This site on a bacterial transcriptional regulator is crowded with glutamates, broken up by a few hydrophobic side chains and arginines. A binder has to cover those carboxylates and make up for the water it displaces from them. The binding outcomes here are predictions, drawn from computed structures of the complex, and nothing is measured.

Target sequence: MATEIQTAQDIWPQLSSIVFVPRTERGYQQLSTLREELIALIGESENHPLISLMEVVETLIEKYESEQESAEREDWYALSMQ

Starting minibinder, 91 residues: MAELIRGLGDAQALEVKRELGELYPEVARRYPDDPAARRFLRGLKRLLAVPGPSQAARDYLMHVARRARRDPDARPYYEAIIDIMRRILAQ

A model of the two together, with the target as the first chain:
Amino acid sequence: MATEIQTAQDIWPQLSSIVFVPRTERGYQQLSTLREELIALIGESENHPLISLMEVVETLIEKYESEQESAEREDWYALSMQ
Amino acid sequence: MAELIRGLGDAQALEVKRELGELYPEVARRYPDDPAARRFLRGLKRLLAVPGPSQAARDYLMHVARRARRDPDARPYYEAIIDIMRRILAQ
């Protein structure tokens, strides 16, 4: 049957407080803290099972960081054209 | 990569950190408009902020290395870190 959607319904309420698209500085800081904790937990392991979670978390963080940098570069470009 | 990081003694780790501090402005100057360079420099800045020598600094360096394998656009920048470690270990 529709197993993936049923799994999402069962798991997501617990997971969504720690894995989400950051839309504010506070959410970004929360994910950044989780990244730091994952880095320490995983350590020097090449194959820790939480590496894939860290990859997801880092992707979400980088999305936010990239959006902030694009805004900064647009400001720089607009100023330089004046 | 884990073997290189674990092989650094405390003095060597401090020297790696010093050379990474010199790498930061060179990448920033040379590639000011490269999105991959910007991502790399954000990661490098965080690594440089970790007090070292320490286990936390080794963990963070390993994190940076794992990312090098996933970001082909940043691979040359991460290879510079690897070359720094190898050279210092060879001393």

The binder meets the target mainly through its third and fourth helices. A script picks the swaps, all in the binder, and each mutant is built on and compared with the best design so far.

## Mutant 1

The swaps are G to H at position 43 and D to N at position 59. Binder G43 has no steady contact, while D59 rests on target G43, near the like charge of E44.

After these swaps, the binder is predicted to bind tighter, and both carry forward. H43 packs against target E58 and hydrogen-bonds to E62, while N59 still touches target G43. The added contact, the relief of repulsion, or both could be responsible.

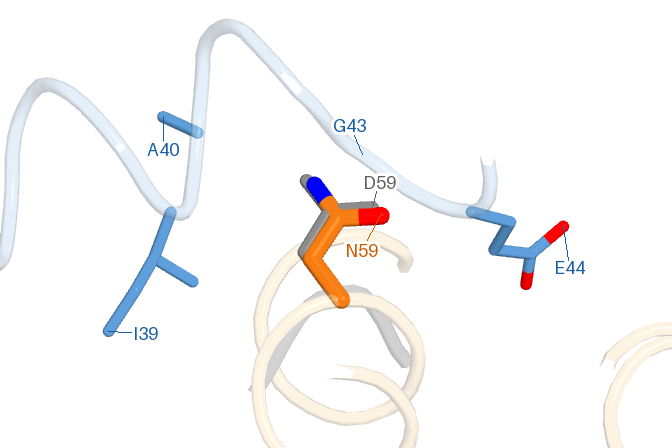
D to N at position 59 near target G43 and E44, with the old side chain gray, the new one orange and target residues blue. These views use one predicted model apiece and draw its polar contacts as dashes; some don't hold up in repeat predictions, and the text doesn't count them.

## Mutant 2

R to Y at position 38 replaces a third-helix arginine that forms a salt bridge with target E69 but sits near R73.

The predicted effect on binding is detrimental, so R38 stays. Y38 still lies against target E69, without the bridge, and binder R39 loses touch with target E62. The bulky ring may fit poorly here.

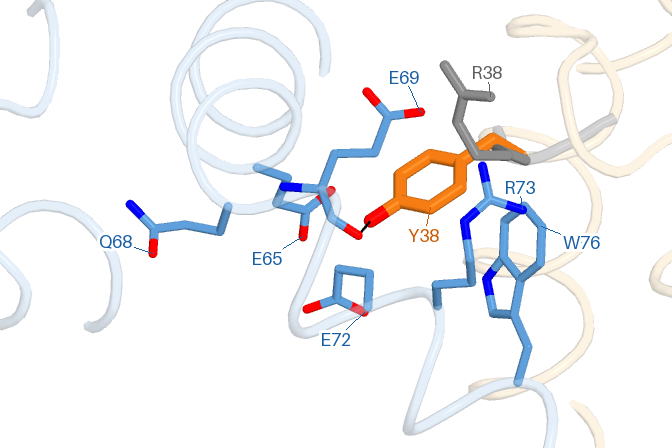
R to Y at position 38 near target E69 and R73, with the old binder laid onto the new pose.

## Mutant 3

This mutant pairs R to H at position 42 with M to L at position 62. Binder R42 bridges to target E65 and E69, and M62 lies across target E44 and E46.

The pair produces much weaker predicted binding and is dropped. The complex has no reliable pose from which to read contacts. Histidine lacks arginine's reach and dependable charge, but the branched leucine could also be at fault.

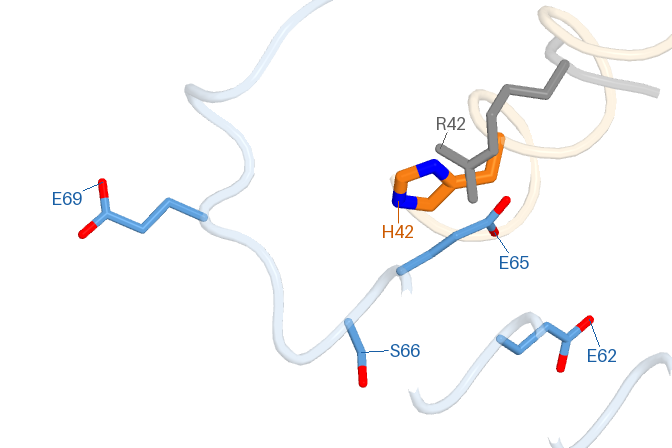
R to H at position 42, with target E65 and E69.

## Mutant 4

The swaps are R to E at position 42, N to V at position 59 and R to H at position 66. Binder R42 pairs with target E65 and E69, and N59 touches target G43. R66 hydrogen-bonds to the target backbone at G43 and S45 and leans on I51.

This variant is expected to bind far less avidly than the best design so far and is discarded. Again, its placement is uncertain. Facing glutamates with another glutamate is a plausible cause, though no swap is isolated.

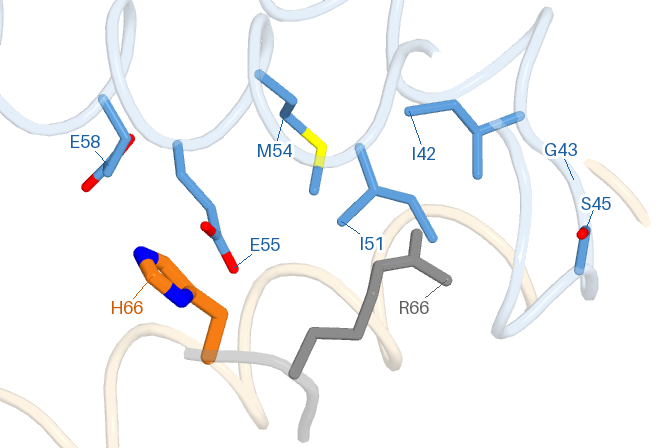
R to H at position 66, with target G43, S45 and I51.

## Mutant 5

R to Q at position 70 changes a fourth-helix residue that packs against target E55 and forms a salt bridge with it.

After this swap, the binder is expected to bind tighter, and Q70 is kept. It still touches target E55. Binder H43 gains packing on target E62, while R66 gives up its bond to the backbone of target G43. Perhaps the shorter, neutral side chain lets the helices settle better, outweighing the lost bridge.

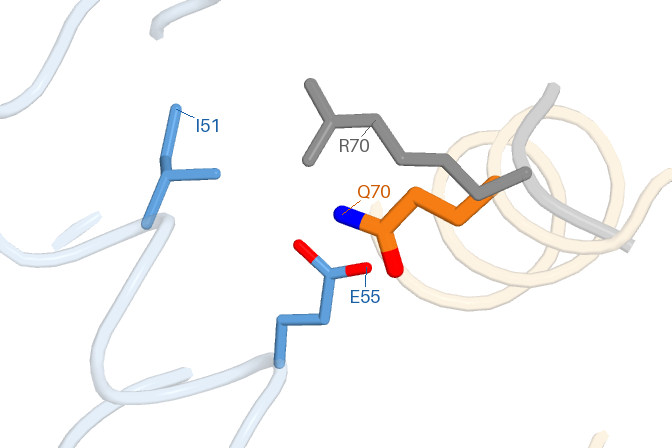
R to Q at position 70, with target I51 and E55.

## Mutant 6

M to F at position 62 accompanies H to W at position 63. Binder M62 covers target E44 and E46, while H63 sits on target I39 and M54 and hydrogen-bonds to E58.

The modelled effect on binding is strongly detrimental, and neither swap stays. F62 touches target G43 and E44, and W63 spreads to target R35 but loses the hydrogen bond. Binder R6 gains bridges to target E44 and E46, yet binder M1 and A2 let go of E46. The larger rings probably shift the fit.

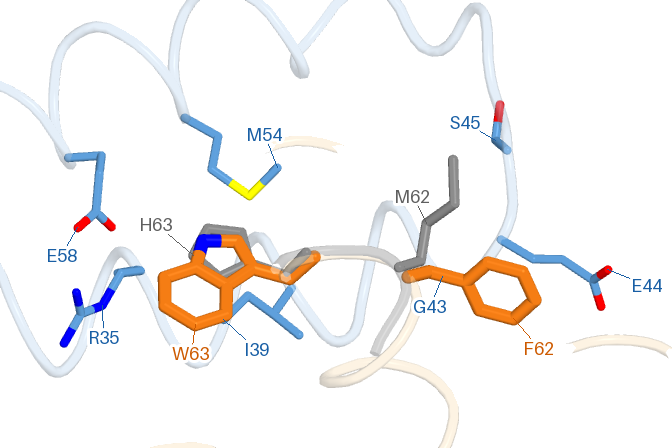
H to W at position 63 and M to F at position 62, with target I39, E44, M54 and E58.

## Mutant 7

The swaps are A to Q at position 13, in the second helix, with R to Q at position 75 and P to R at position 76, both in the fifth. None of the old residues touches the target steadily.

Together they produce tighter predicted binding, and all carry forward. The new residues also stay off the target, but binder R58 now packs against target E44 and bridges to it. Any benefit is presumably indirect, perhaps a steadier helix without proline.

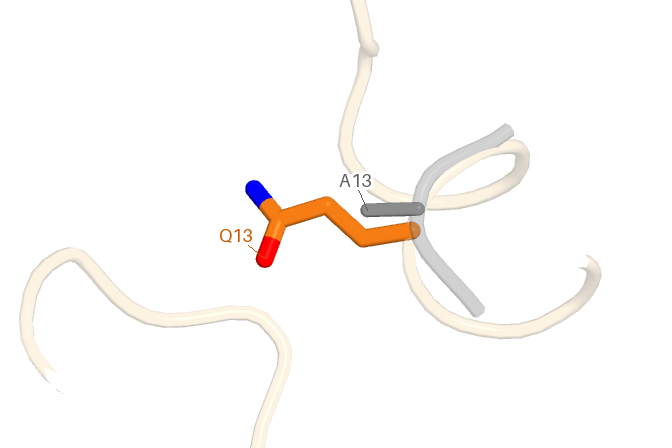
A to Q at position 13, with no target residue close enough to draw.

## Mutant 8

A to W at position 2 comes with R to Q at position 38. Binder A2 nestles against target E46 and bonds to it through its backbone, while R38 pairs with target E69.

This variant is predicted to bind less avidly than the best design so far and is set aside. W2 and Q38 still touch their partners, but that backbone bond and salt bridge vanish. Binder M1 also releases target E46, and I5 leaves target E44, suggesting that tryptophan displaces the first helix.

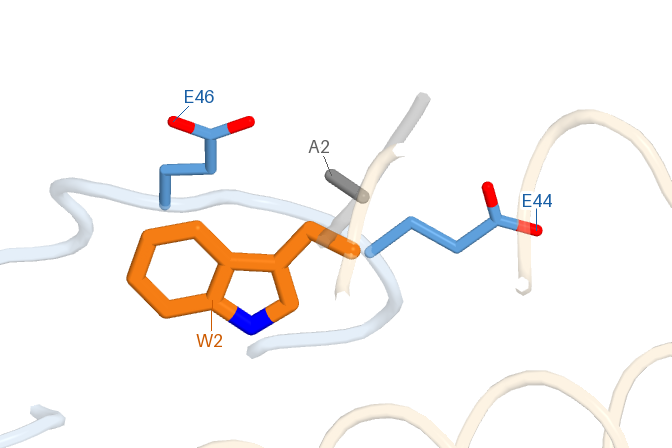
A to W at position 2, with target E44 and E46.

## Mutant 9

In the first helix, E to R at position 3 joins R to F at position 6. Binder E3 only grazes target E46, and R6 lies against target E44.

After these swaps, the binder is predicted to bind more loosely, so both are dropped. R3 finds no steady partner. F6 covers target G43 and E44, while binder I5, Q55 and R58 lose contacts with E44. The ring may crowd out better partners for that glutamate.

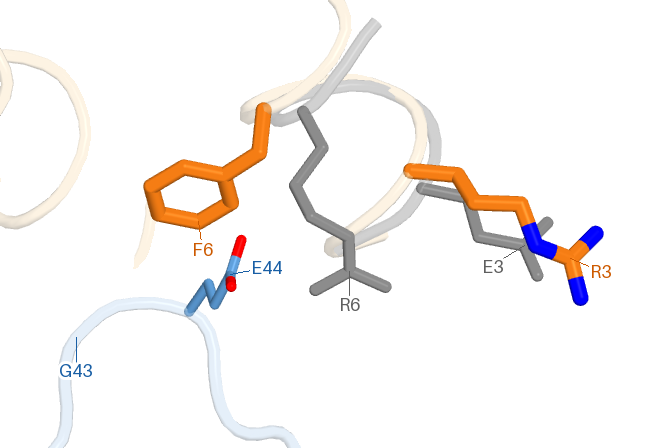
R to F at position 6 and E to R at position 3, with target G43 and E44.

## Mutant 10

H to Y at position 43 replaces the histidine that rests on target E58 and E62 and hydrogen-bonds to E62.

The computed effect on binding is detrimental, and H43 stays. Y43 makes the same contacts, but binder R46 loses its bridge to target E65, and R67 its hydrogen bond to target T59. The longer side chain may push its neighbours out of register.

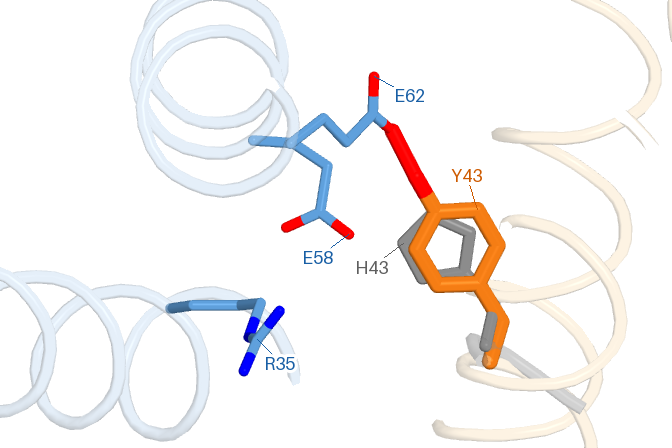
H to Y at position 43, with target R35, E58 and E62.

## Mutant 11

R to A at position 38 trims the side chain that pairs with target E69 beside R73.

The swap produces essentially unaltered predicted binding and is not adopted. A38 hardly reaches target E69. Arginine's attraction to E69 and repulsion from R73 may roughly cancel, which suggests that tyrosine's earlier cost came from its bulk.

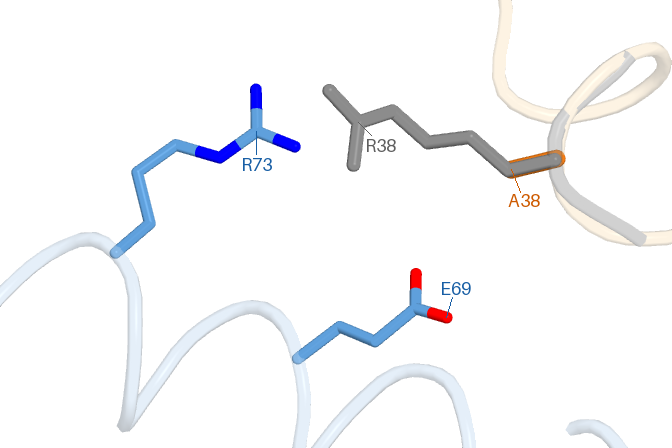
R to A at position 38, with target E69 and R73.

## Mutant 12

R to K at position 58 alters the fourth-helix arginine that lies on target E44 and bridges to it.

This variant is expected to bind about as well as the best design so far, which keeps R58. K58 retains the packing without the bridge, so that ion pair seems to add little.

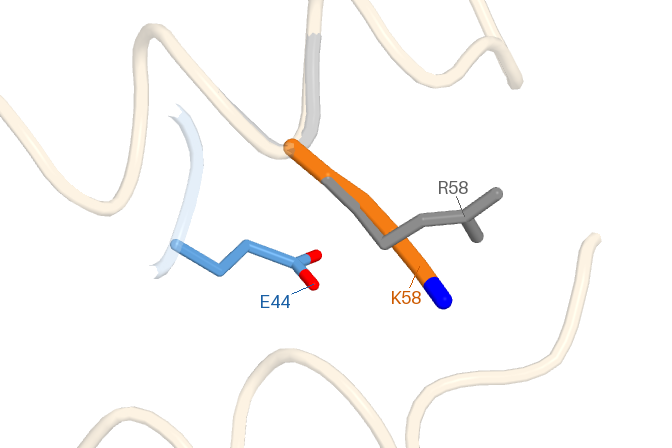
R to K at position 58, with target E44.

## Mutant 13

R to K at position 67 changes a fourth-helix residue that lies on target E58, hydrogen-bonds to T59 and bridges to E62.

After this swap, the binder is expected to bind more loosely, and R67 stays. K67 keeps the packing and bridge but misses target T59, while binder R39 and H43 stop packing on target E62. Arginine's broad guanidinium can probably serve several partners better than lysine's amine can.

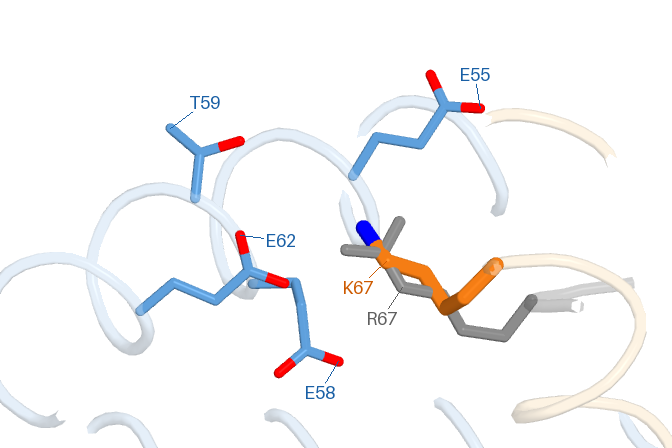
R to K at position 67, with target E58, T59 and E62.

## Mutant 14

R to P at position 46 is combined with Q to G at position 70. Binder R46 bridges to target E65 while lying against R35, and Q70 touches target E55.

The predicted effect on binding is strongly detrimental, and both are discarded. Neither new residue holds a steady contact, and binder Y60 stops packing on target E36. Proline and glycine both tend to destabilize helices, so the damage may extend beyond the missing side chains.

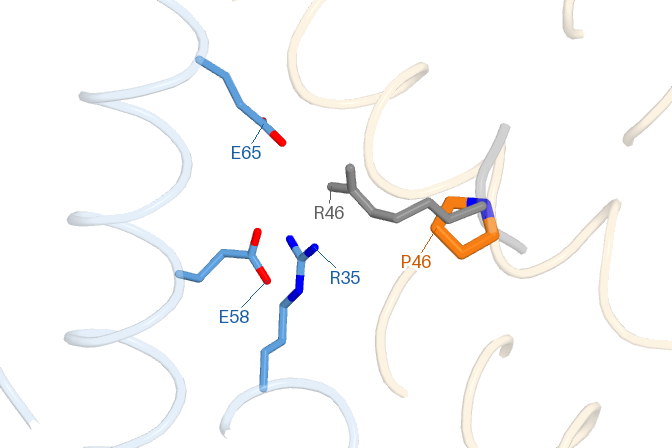
R to P at position 46, with target R35, E58 and E65.

## Mutant 15

The swaps are E to Q at position 3 and R to E at position 69. Both old residues only brush target E46.

They produce little change in modelled binding and are not kept. Neither new residue engages the target steadily. Binder R38, R58 and M62 each lose some contact, apparently at little net cost. These peripheral positions seem tolerant, though opposing effects could cancel.

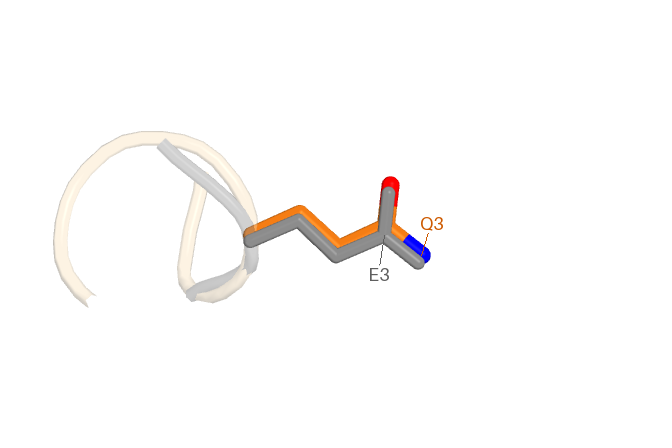
E to Q at position 3, with no target residue near enough to show.

## Mutant 16

This mutant has R to N at position 58, N to L at position 59 and Q to I at position 70. The old residues contact target E44, G43 and E55, respectively.

It is predicted to bind far less avidly than the best design so far and is dropped. N58 loses target E44, while L59 and I70 keep their partners. Binder I5, M62 and R67 also shed contacts. Hydrophobic side chains may suit these polar surroundings poorly, but the blame cannot be divided.

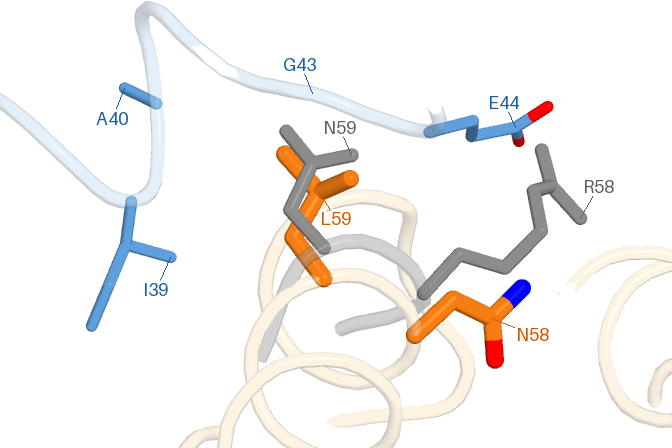
N to L at position 59 and R to N at position 58, with target G43 and E44.

## Mutant 17

M to Y at position 62 comes with Q to R at position 70. Binder M62 spans target E44 and E46, and Q70 rests on target E55.

After these swaps, the binder is predicted to bind more loosely, and neither stays. Y62 hydrogen-bonds to target E44 but leaves E46, as do binder M1 and A2, echoing the mutant with phenylalanine here. R70 regains its bridge to target E55, but it also reverses a favorable swap, so tyrosine may not be the sole cause.

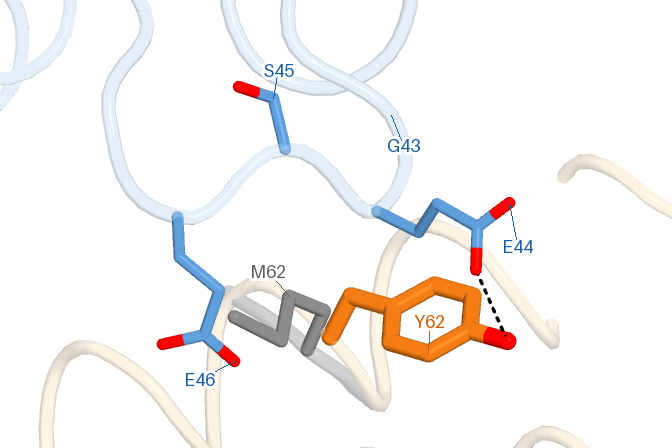
M to Y at position 62, with target G43, E44 and E46.

## Mutant 18

M to R at position 1 changes the binder's first residue, whose backbone hydrogen-bonds to target E46.

The expected effect on binding is detrimental, so M1 stays. Despite its complementary charge, R1 scarcely meets target E46. Binder R67 loses target T59, and D71 comes near the like charge of target E62. Losing the backbone bond may let the binder shift.

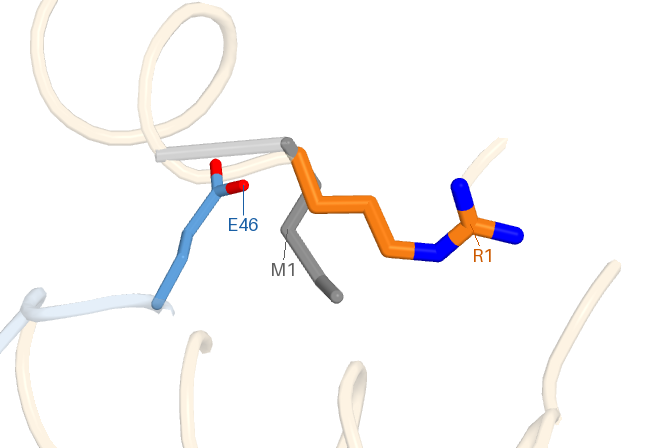
M to R at position 1, with target E46.

## Mutant 19

The swaps are E to D at position 3, R to K at position 38 and R to Q at position 46. Binder E3 grazes target E46, while R38 and R46 bridge to target E69 and E65, respectively.

The set produces weaker predicted binding and is not kept. D3 has no steady contact, K38 preserves arginine's contacts, and Q46 only skims target R35 and E65. Since positions 3 and 38 have tolerated other changes, the lost bridge at position 46 is the likeliest cause, though it is not isolated.

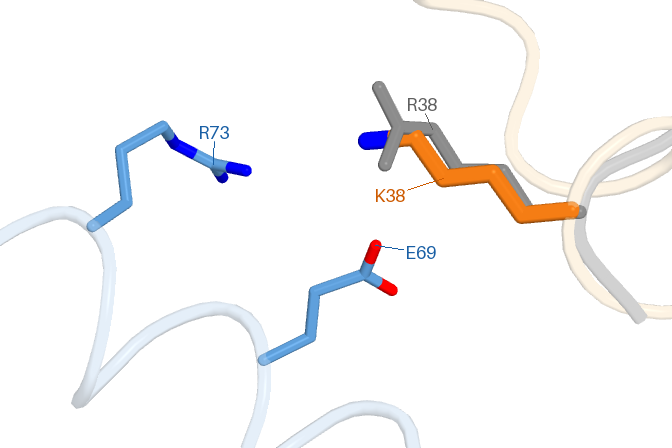
R to K at position 38, with target E69 and R73.

## The final design

The best design overall is mutant 7, which is predicted to bind far better than the start, with a confidently modelled interface. It carries H43, N59, Q70, Q13, Q75 and R76.

Final sequence: MAELIRGLGDAQQLEVKRELGELYPEVARRYPDDPAARRFLRHLKRLLAVPGPSQAARNYLMHVARRARQDPDAQRYYEAIIDIMRRILAQ

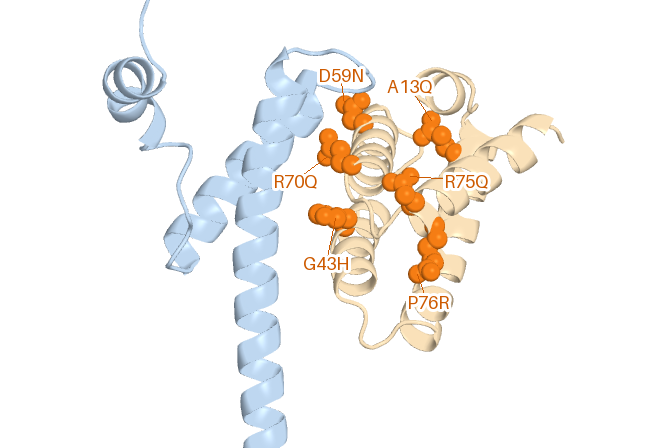
The final complex, with the target pale blue, the binder pale orange and the side chains that differ from the start as orange spheres.

## What this target wants

The predictions favor arginine at binder position 67, among target E58, T59 and E62, where lysine falls short. They also support arginines at 42 and 46, facing target E65, and at 66, against the target loop, although these only change alongside other swaps. Binder Y60 and H63 seem to suit the hydrophobic patch at target I39 and M54, probably because their rings can pack while hydrogen-bonding to nearby glutamates.

Elsewhere, modest polar side chains are favored: histidine at binder position 43, glutamine at 70 and, less certainly, asparagine at 59. Around target E44 and E46, the models prefer flexible M62 and an undisturbed M1, A2 and R6, which preserve the backbone bonds and close packing there.

Salt bridges alone are a poor guide, since those from binder positions 38, 58 and 70 appear dispensable. The predictions argue against adding bulky rings, putting proline or glycine in the contact helices, and pointing acidic side chains directly at the target's glutamates.